Interviewer: The starting design is a 92-residue minibinder: DELDADEFFELLLRFQKIFDEAAEEIRGENGENGRERERLRRLEKYQYDIYQYIIIIIHVRRNRRDGENEEDIRQLIREAIEFMEDILRELQ

Its target is a dinitrogenase iron-molybdenum cofactor biosynthesis protein from Myxococcia, possibly a single domain of it: MSGRLALPVRDGEGLQARLDAHFGRAPAFVVVDPDGTEPPRRLVNDGAQAEHGAGIGAAALLLRHGVTAVAAERFGPKAEQALRAGGVALFLAPGGLTVAEVLERFRAGTLARHERKVY

Predicted structure:
């Protein structure tokens, strides 16, 4: 199965990286294959410093890399919309957890799904 | 849906024309008009943002499956069109 889970991270490497609180402005993402054997990958978030549209740029980056799920503490509304339009499943995870801790919860099915708000 | 995306690309062509004209004016001058360089720099920032939308729209249209994400895709395209209209209005 070719699912890819992305997590915004602020520091650390691989499974020991810690989640950033905000999706679009994290300096990097760690991408893991929760069902596979491939090592974690790190994607630099080129648009983290953008004056505008950091969430849109982050979403574009992840879609280009075949991400199918994201776990983060907080999504901006435009980032959320773009990821959902791309078919990406969204989950909530507290900032500060390591990638390993979030991945364990994801595999166990205990991460809360981030549901679409109805206005 | 398809009509909404066509509108985005039509607006993109209008933006590209404005960008190309601004770039040509700097090439035709000695490069000493700070106002024109500031305008081009602002256009480059808009172009970066527009490019991100282009990537997403192409991706979602290529990977679209019937009945999935349709409302999310419509909203994304609507927001991209509104973004383009705001930029073009500001540049006029």
């Amino acid at each position: 199965m070719s699912g890819r889970l992305a997590l915004p991270v602020r520091d650390g490497e691989g499974l020991q990286a810690r989640l950033d609180a905000h999706f679009g402005r994290a300096p990097a993402f760690v991408v893991v294959d929760p069902d596979g054997t491939e090592p974690p990958r790190r994607l630099v978030n080129d648009g983290a410093q953008a004056e505008h549209g950091a969430g849109i740029g982050a979403a574009a980056l992840l879609l280009r890399h075949g991400v199918t799920a994201v776990a983060a503490e907080r999504f901006g509304p435009k980032a959320e919309q773009a990821l959902r339009a791309g078919g990406v499943a969204l989950f909530l995870a507290p900032g500060g957890l390591t990638v390993a801790e979030v991945l364990e919860r994801f595999r166990a099915g205990t991460l809360a799904r981030h549901e679409r708000k109805v206005y | 849906d398809e009509l909404d995306a066509d509108e985005f690309f039509e607006l993109l062509l209008r933006f590209q024309k404005i960008f190309d004209e601004a770039a040509e004016e700097i090439r035709g001058e000695n490069g000493e008009n700070g106002r024109e360089r500031e305008r081009l720099r602002r256009l480059e920032k808009y172009q970066y943002d527009i490019y991100q939308y282009i990537i997403i729209i192409i991706h979602v249209r290529r990977n679209r499956r019937d009945g999935e994400n349709e409302e999310d895709i419509r909203q994304l395209i609507r927001e991209a069109i509104e973004f383009m209209e705001d930029i073009l209005r500001e540049l006029q």

How does the binder sit?

Designer: Every structure and binding effect here is a model's prediction, not an experimental finding. The binder's second helix lays Gln52, Tyr53, Ile55, Ile56, His59 and Val60 across a mostly nonpolar target surface that includes Ile56, Gly57, Ala60, Leu63, Ala82 and Ala85. From the third helix, Ile73 and Leu76 meet target Ala85, with Leu76 also reaching Ala82. At the edges, binder Lys45 forms a salt bridge with target Glu51, and binder Asp72 with target Arg116. This is our template, and each step edits the best design so far.

Interviewer: What happens to binding if we go with N63K and E71R?

Designer: It is predicted to weaken, so the template stays. Neither binder position has a steady contact beforehand, but Arg71 puts a positive charge near target Arg116, and binder Lys45 loses its salt bridge. Repulsion is a plausible cause, though Lys63 may contribute.

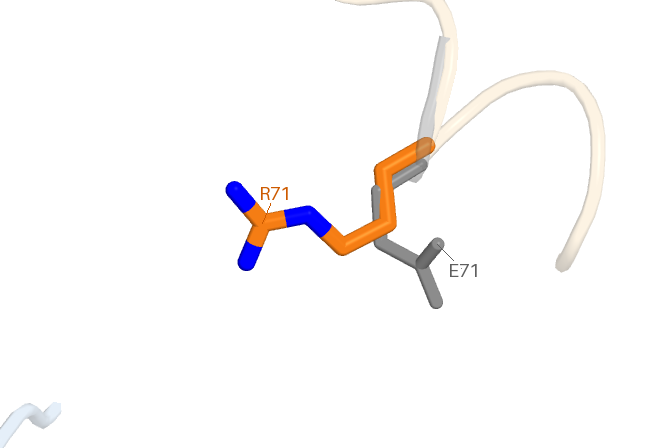
E71R, old side chain in gray and new in orange, with no target residue, otherwise shown in blue, close enough to draw. In every panel, a dashed line is a polar contact in that particular model; the text follows the consensus of the predictions, so the two can differ.

Interviewer: Predict the consequence of Q52S and I55T for target engagement.

Designer: Probably no change, and we keep the template. On the binder's second helix, the short Ser52 retains target Ile56 but loses Gly57, while Thr55, branched like isoleucine, still meets Ala60 and Arg64. New contacts from binder Tyr46 and Tyr48 may compensate.

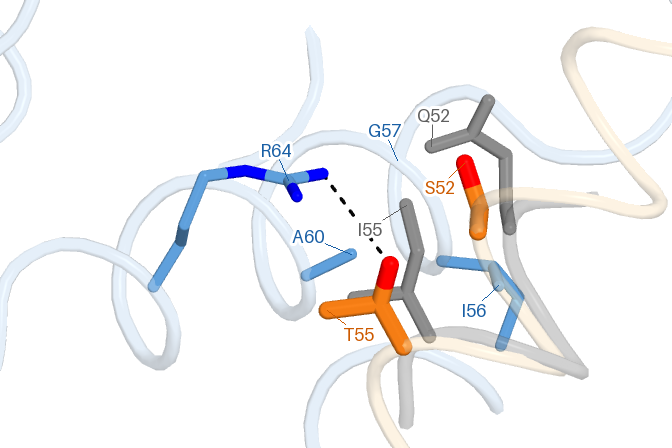
Q52S and I55T beside target Ile56, Gly57, Ala60 and Arg64.

Interviewer: Would you expect Q52N and L76F to destabilise the complex?

Designer: No, the complex is likely stabilised, and both edits enter the template. Binder Asn52 adds target Ala60 to its contacts with Ile56 and Gly57. Phe76 covers target Ala82 and Ala85 as leucine does, but with a broader face, which may suit such small side chains. Binder Asp49 also gains a hydrogen bond to target His52, and binder His59 one to the Gly86 backbone. Neither edit can take sole credit.

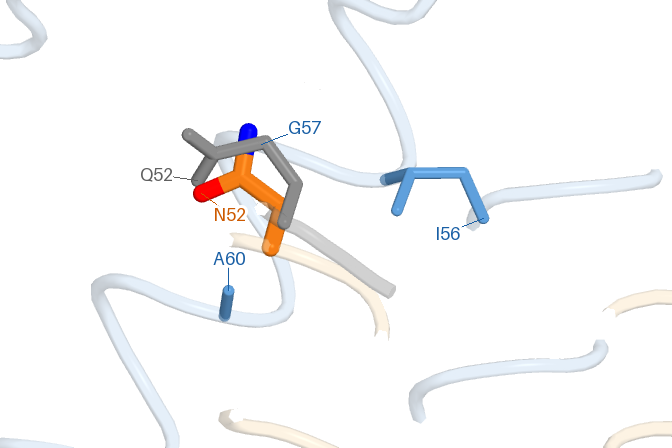
Q52N with target Ile56, Gly57 and Ala60.

Interviewer: If the binder carried D49S and I55P, would it bind more strongly?

Designer: No, predicted binding stays about the same, as does the template. Ser49 rests against target His52 without aspartate's hydrogen bond. Pro55 loses target Arg64 and only grazes Ala60, while binder Tyr48 gains contacts. Proline usually strains a helix, so I would treat this tolerance cautiously.

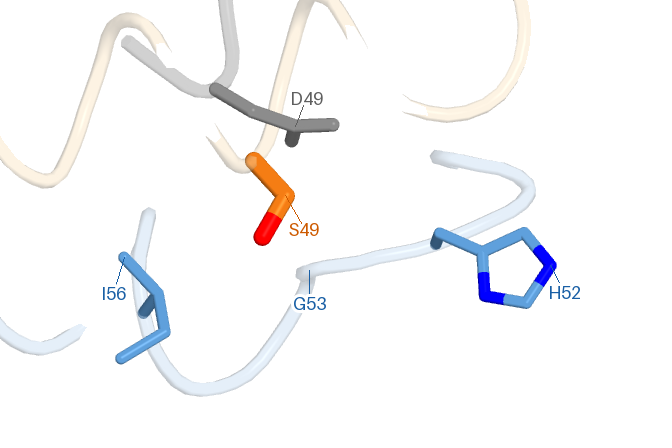
D49S near target His52, Gly53 and Ile56.

Interviewer: Tell me plainly whether I73A and F76L help or harm binding.

Designer: They harm it in the prediction, and we drop them. Both shrink the third helix's cover over target Ala85: Ala73 hardly reaches it, and Leu76 holds only Ala82. Uncovering that nonpolar spot probably accounts for the loss.

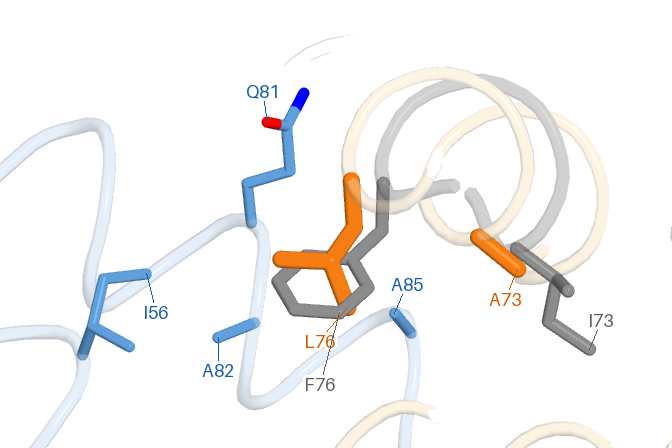
F76L and I73A facing target Ile56, Gln81, Ala82 and Ala85.

Interviewer: What happens to binding with N69K and F76Y?

Designer: Predicted binding gets much weaker, so neither stays. Asn69, in a binder loop, hydrogen-bonds to the backbone of target Arg84 and Ala85, whereas Lys69 merely leans on Gly87. Tyr76 keeps target Ala82 and Ala85 but brings a hydroxyl to a nonpolar patch, where it may lack a partner. Either change could be costly.

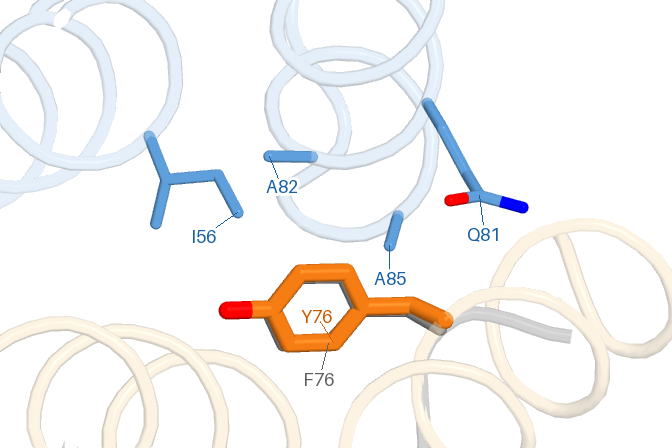
F76Y against target Ile56, Gln81, Ala82 and Ala85.

Interviewer: Predict what N69Q and Q75T do to engagement.

Designer: Probably nothing much, and the template stands. Gln69 preserves an amide, still bonds to the target's Ala85 backbone, and touches Gly87. Thr75 contacts target Gln81 without the earlier hydrogen bond, which suggests that bond is dispensable.

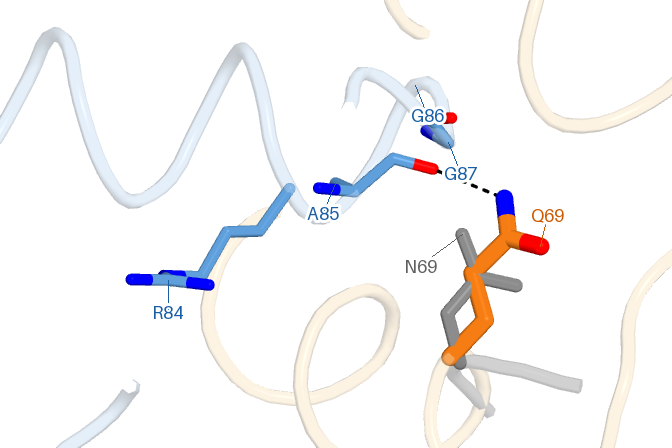
N69Q alongside target Arg84, Ala85, Gly86 and Gly87.

Interviewer: Would you expect Q75N and E79S to destabilise the complex?

Designer: No, stability likely stays the same, and we leave them out. On the third helix, Asn75 only brushes target Gln81. Ser79 trades glutamate's salt bridge with target Lys78 for a hydrogen bond to Gln81. These polar contacts seem exchangeable, perhaps because water competes for them.

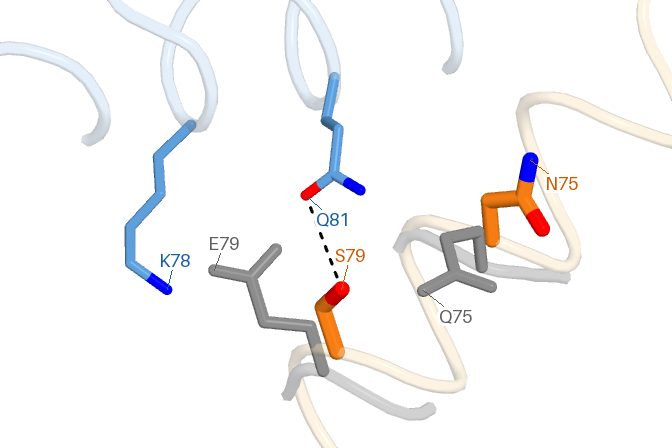
E79S and Q75N with target Lys78 and Gln81.

Interviewer: If the binder carried Y51K and F76L, would binding get stronger?

Designer: No, it is expected to stay about level, so the template holds. Binder Tyr51 has only a glancing contact with target Arg64, and Lys51 has no steady one. This time Leu76 covers both target Ala82 and Ala85. Leucine can apparently serve here, which points to I73A, or the pairing, as the earlier problem.

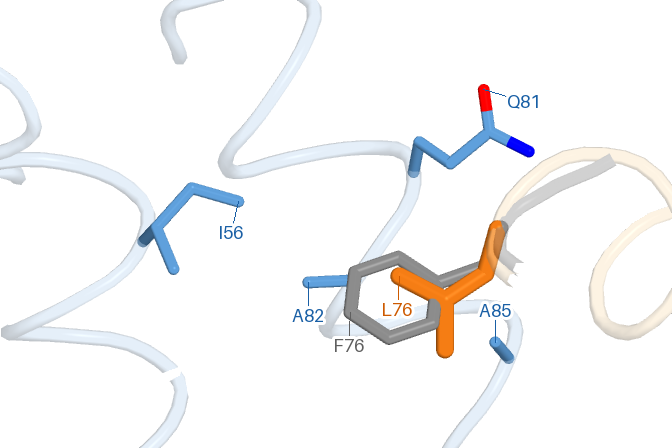
F76L beside target Ile56, Gln81, Ala82 and Ala85.

Interviewer: Plainly, do D72F and Q75S help or harm?

Designer: They harm predicted binding and are set aside. Phe72 gives up aspartate's salt bridge with target Arg116 and lies against Gln81, Ala82 and Ala85, while Ser75 lets go of Gln81. The binder shifts, losing contacts with target His52. Since other edits at position 75 are tolerated, I suspect Phe72.

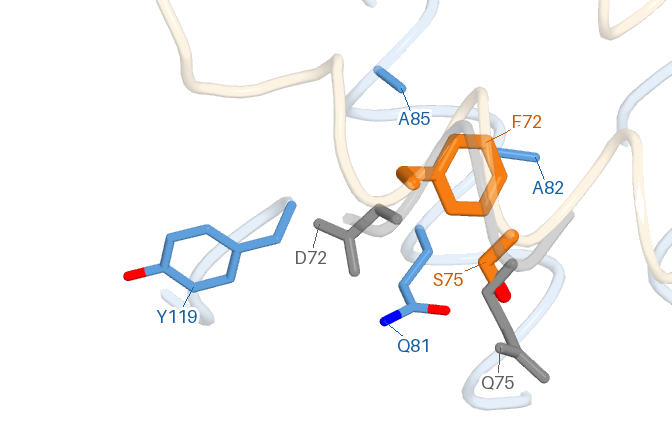
D72F and Q75S with target Gln81, Ala82, Ala85 and Tyr119, the old binder laid onto the new pose.

Interviewer: What happens if we go with Y48W and N52Q?

Designer: Modelled binding is roughly unchanged, and so is the template. Binder Tyr48 just skims target Gly47, while Trp48 spreads over Gly47, Ala50, Gly53 and Gly57. Gln52 keeps the same partners as asparagine, and binder His59 loses target Gly86. More contact does not automatically give a better design.

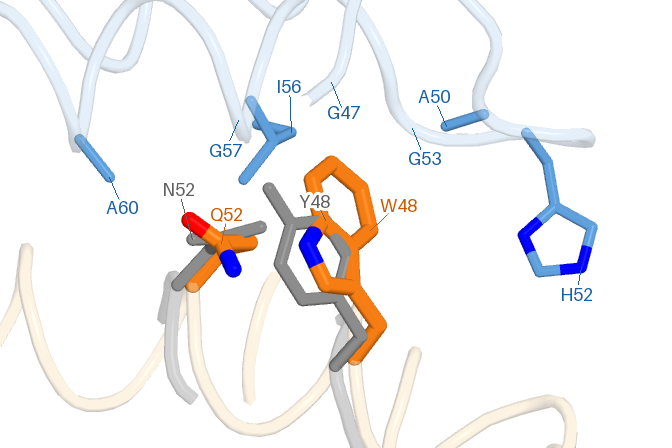
N52Q and Y48W with target Gly47, Ala50, His52, Gly53, Ile56, Gly57 and Ala60.

Interviewer: Predict the consequence of N69Q and F76R.

Designer: Probably far weaker engagement, so we discard them. The binder has no reliable placement, leaving no new contacts to interpret. Gln69 is tolerated in an earlier step, so the likelier culprit is Arg76, which would press a charge against the target's nonpolar Ala82 and Ala85.

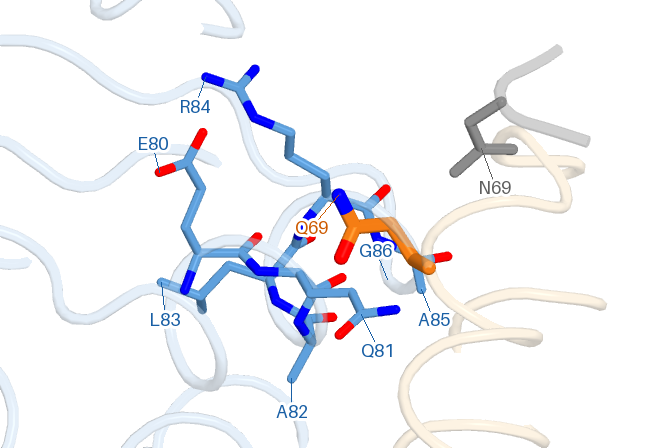
N69Q near target Glu80 through Gly86, the variant laid onto the earlier design's pose.

Interviewer: Would you expect I55W and F76Q to destabilise the complex?

Designer: Yes, likely severely, and the template stays. Again the predicted pose is too uncertain to read. Gln76 would offer a polar amide to the target's alanines, and Trp55 might crowd target Ala60 and Arg64, but I cannot separate the two effects.

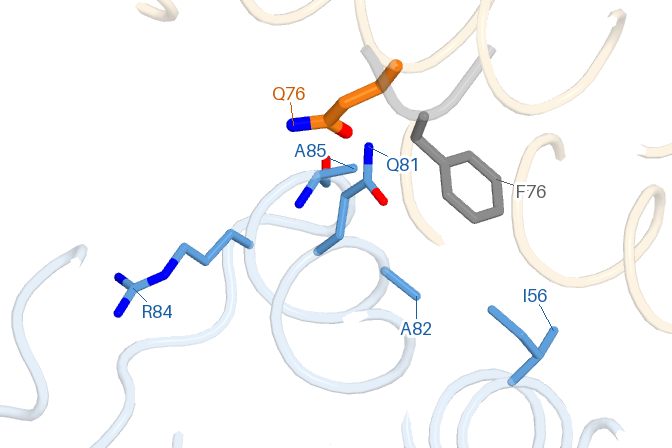
F76Q with target Ile56, Gln81, Ala82, Arg84 and Ala85, the variant laid onto the earlier design's pose.

Interviewer: If the binder carried I55M and F76W, would binding get stronger?

Designer: No, it is predicted to weaken sharply, so neither is kept. Met55 retains target Ala60 and Arg64. Trp76 reaches beyond the alanines to target Ile56 and Gln81, yet binder Tyr46 and Asp49 lose target His52, and binder Asn52 loses target Ile56. The larger ring may wedge the second helix away, though Met55 could share the blame.

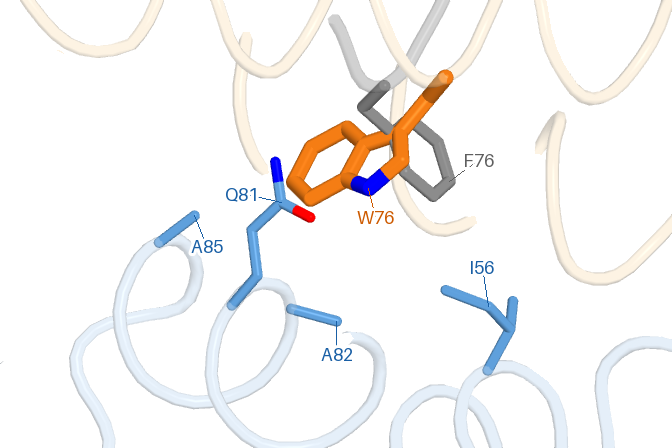
F76W with target Ile56, Gln81, Ala82 and Ala85, the old binder laid onto the new pose.

Interviewer: Tell me plainly whether D49I and H59V help or harm.

Designer: They help predicted binding, and both join the template. Ile49 replaces a hydrogen bond to target His52 with nonpolar contact. Val59 keeps target Leu63 and gives up Gly86, a contact also lost in several neutral steps. Binder Tyr48 now meets target Ala50, and binder Ile56 meets Ala82. Branched hydrophobic side chains may seat this helix better, but the gain belongs to the pair.

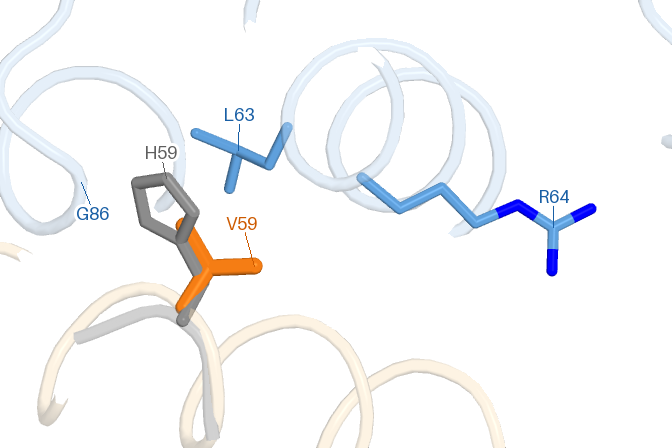
H59V beside target Leu63, Arg64 and Gly86.

Interviewer: What happens to binding with Y48F and E71R?

Designer: It is predicted to get weaker, and we keep the template. Phe48 retains target Ala50 and adds Gly47, while position 71 has no steady contact before or after, so the contacts do not explain the loss. Both steps containing E71R fare worse, hinting at a cost from the charge reversal, but it never appears alone.

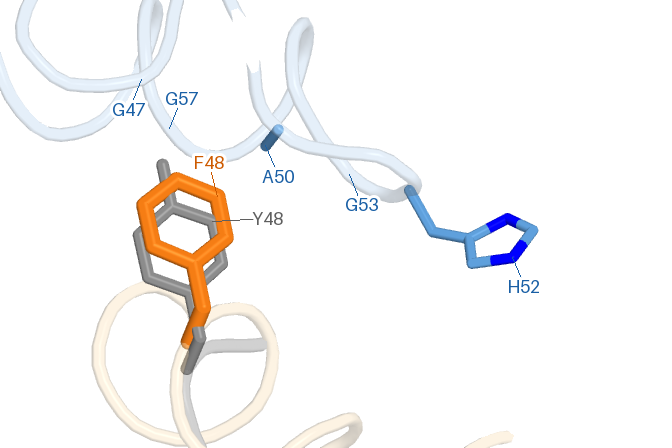
Y48F with target Gly47, Ala50, His52, Gly53 and Gly57.

Interviewer: Predict the consequence of D72W and F76L for engagement.

Designer: Probably much weaker engagement, so the template stands. Trp72 loses the salt bridge to target Arg116, instead hydrogen-bonding to Gln81 and resting on Ala82. Leu76 leaves the alanines and only grazes target Ile56, and the binder shifts. As with Phe72, a bulky ring seems to intrude on the patch that position 76 normally covers.

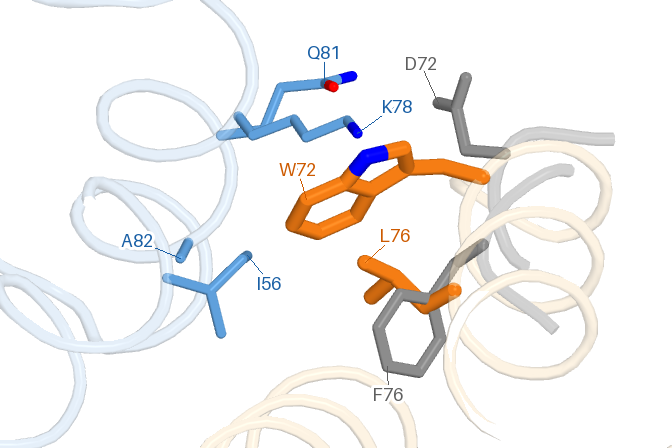
D72W and F76L with target Ile56, Lys78, Gln81 and Ala82, the old binder laid onto the new pose.

Interviewer: Which design comes out best overall?

Designer: The one carrying D49I, Q52N, H59V and L76F, which has a confidently predicted interface and is expected to bind better than the start: DELDADEFFELLLRFQKIFDEAAEEIRGENGENGRERERLRRLEKYQYIIYNYIIIIIVVRRNRRDGENEEDIRQFIREAIEFMEDILRELQ

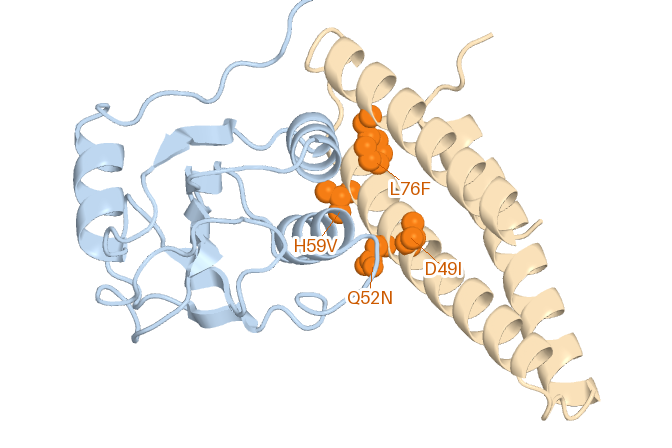
The whole final complex, target in pale blue and binder in pale orange, with side chains that differ from the start as orange spheres.

Interviewer: What does this target want from a binder?

Designer: The predictions favor close nonpolar cover of target Ala82 and Ala85, with phenylalanine or leucine at binder position 76 and isoleucine at 73. Along the second helix, they favor Ile49 against target His52 together with Val59 against Leu63, and an amide at 52. Binder Tyr53, Ile56 and Val60 complete that surface, though no step edits them. At the edge, they favor Asp72 facing target Arg116 and an amide at 69 to bond with the target backbone. Positions 55 and 75 look more forgiving.

The things to avoid, all inferred from paired edits, are polar, charged or oversized side chains at 76, aromatic rings at 72, trimming 73 to alanine, and arginine at 71.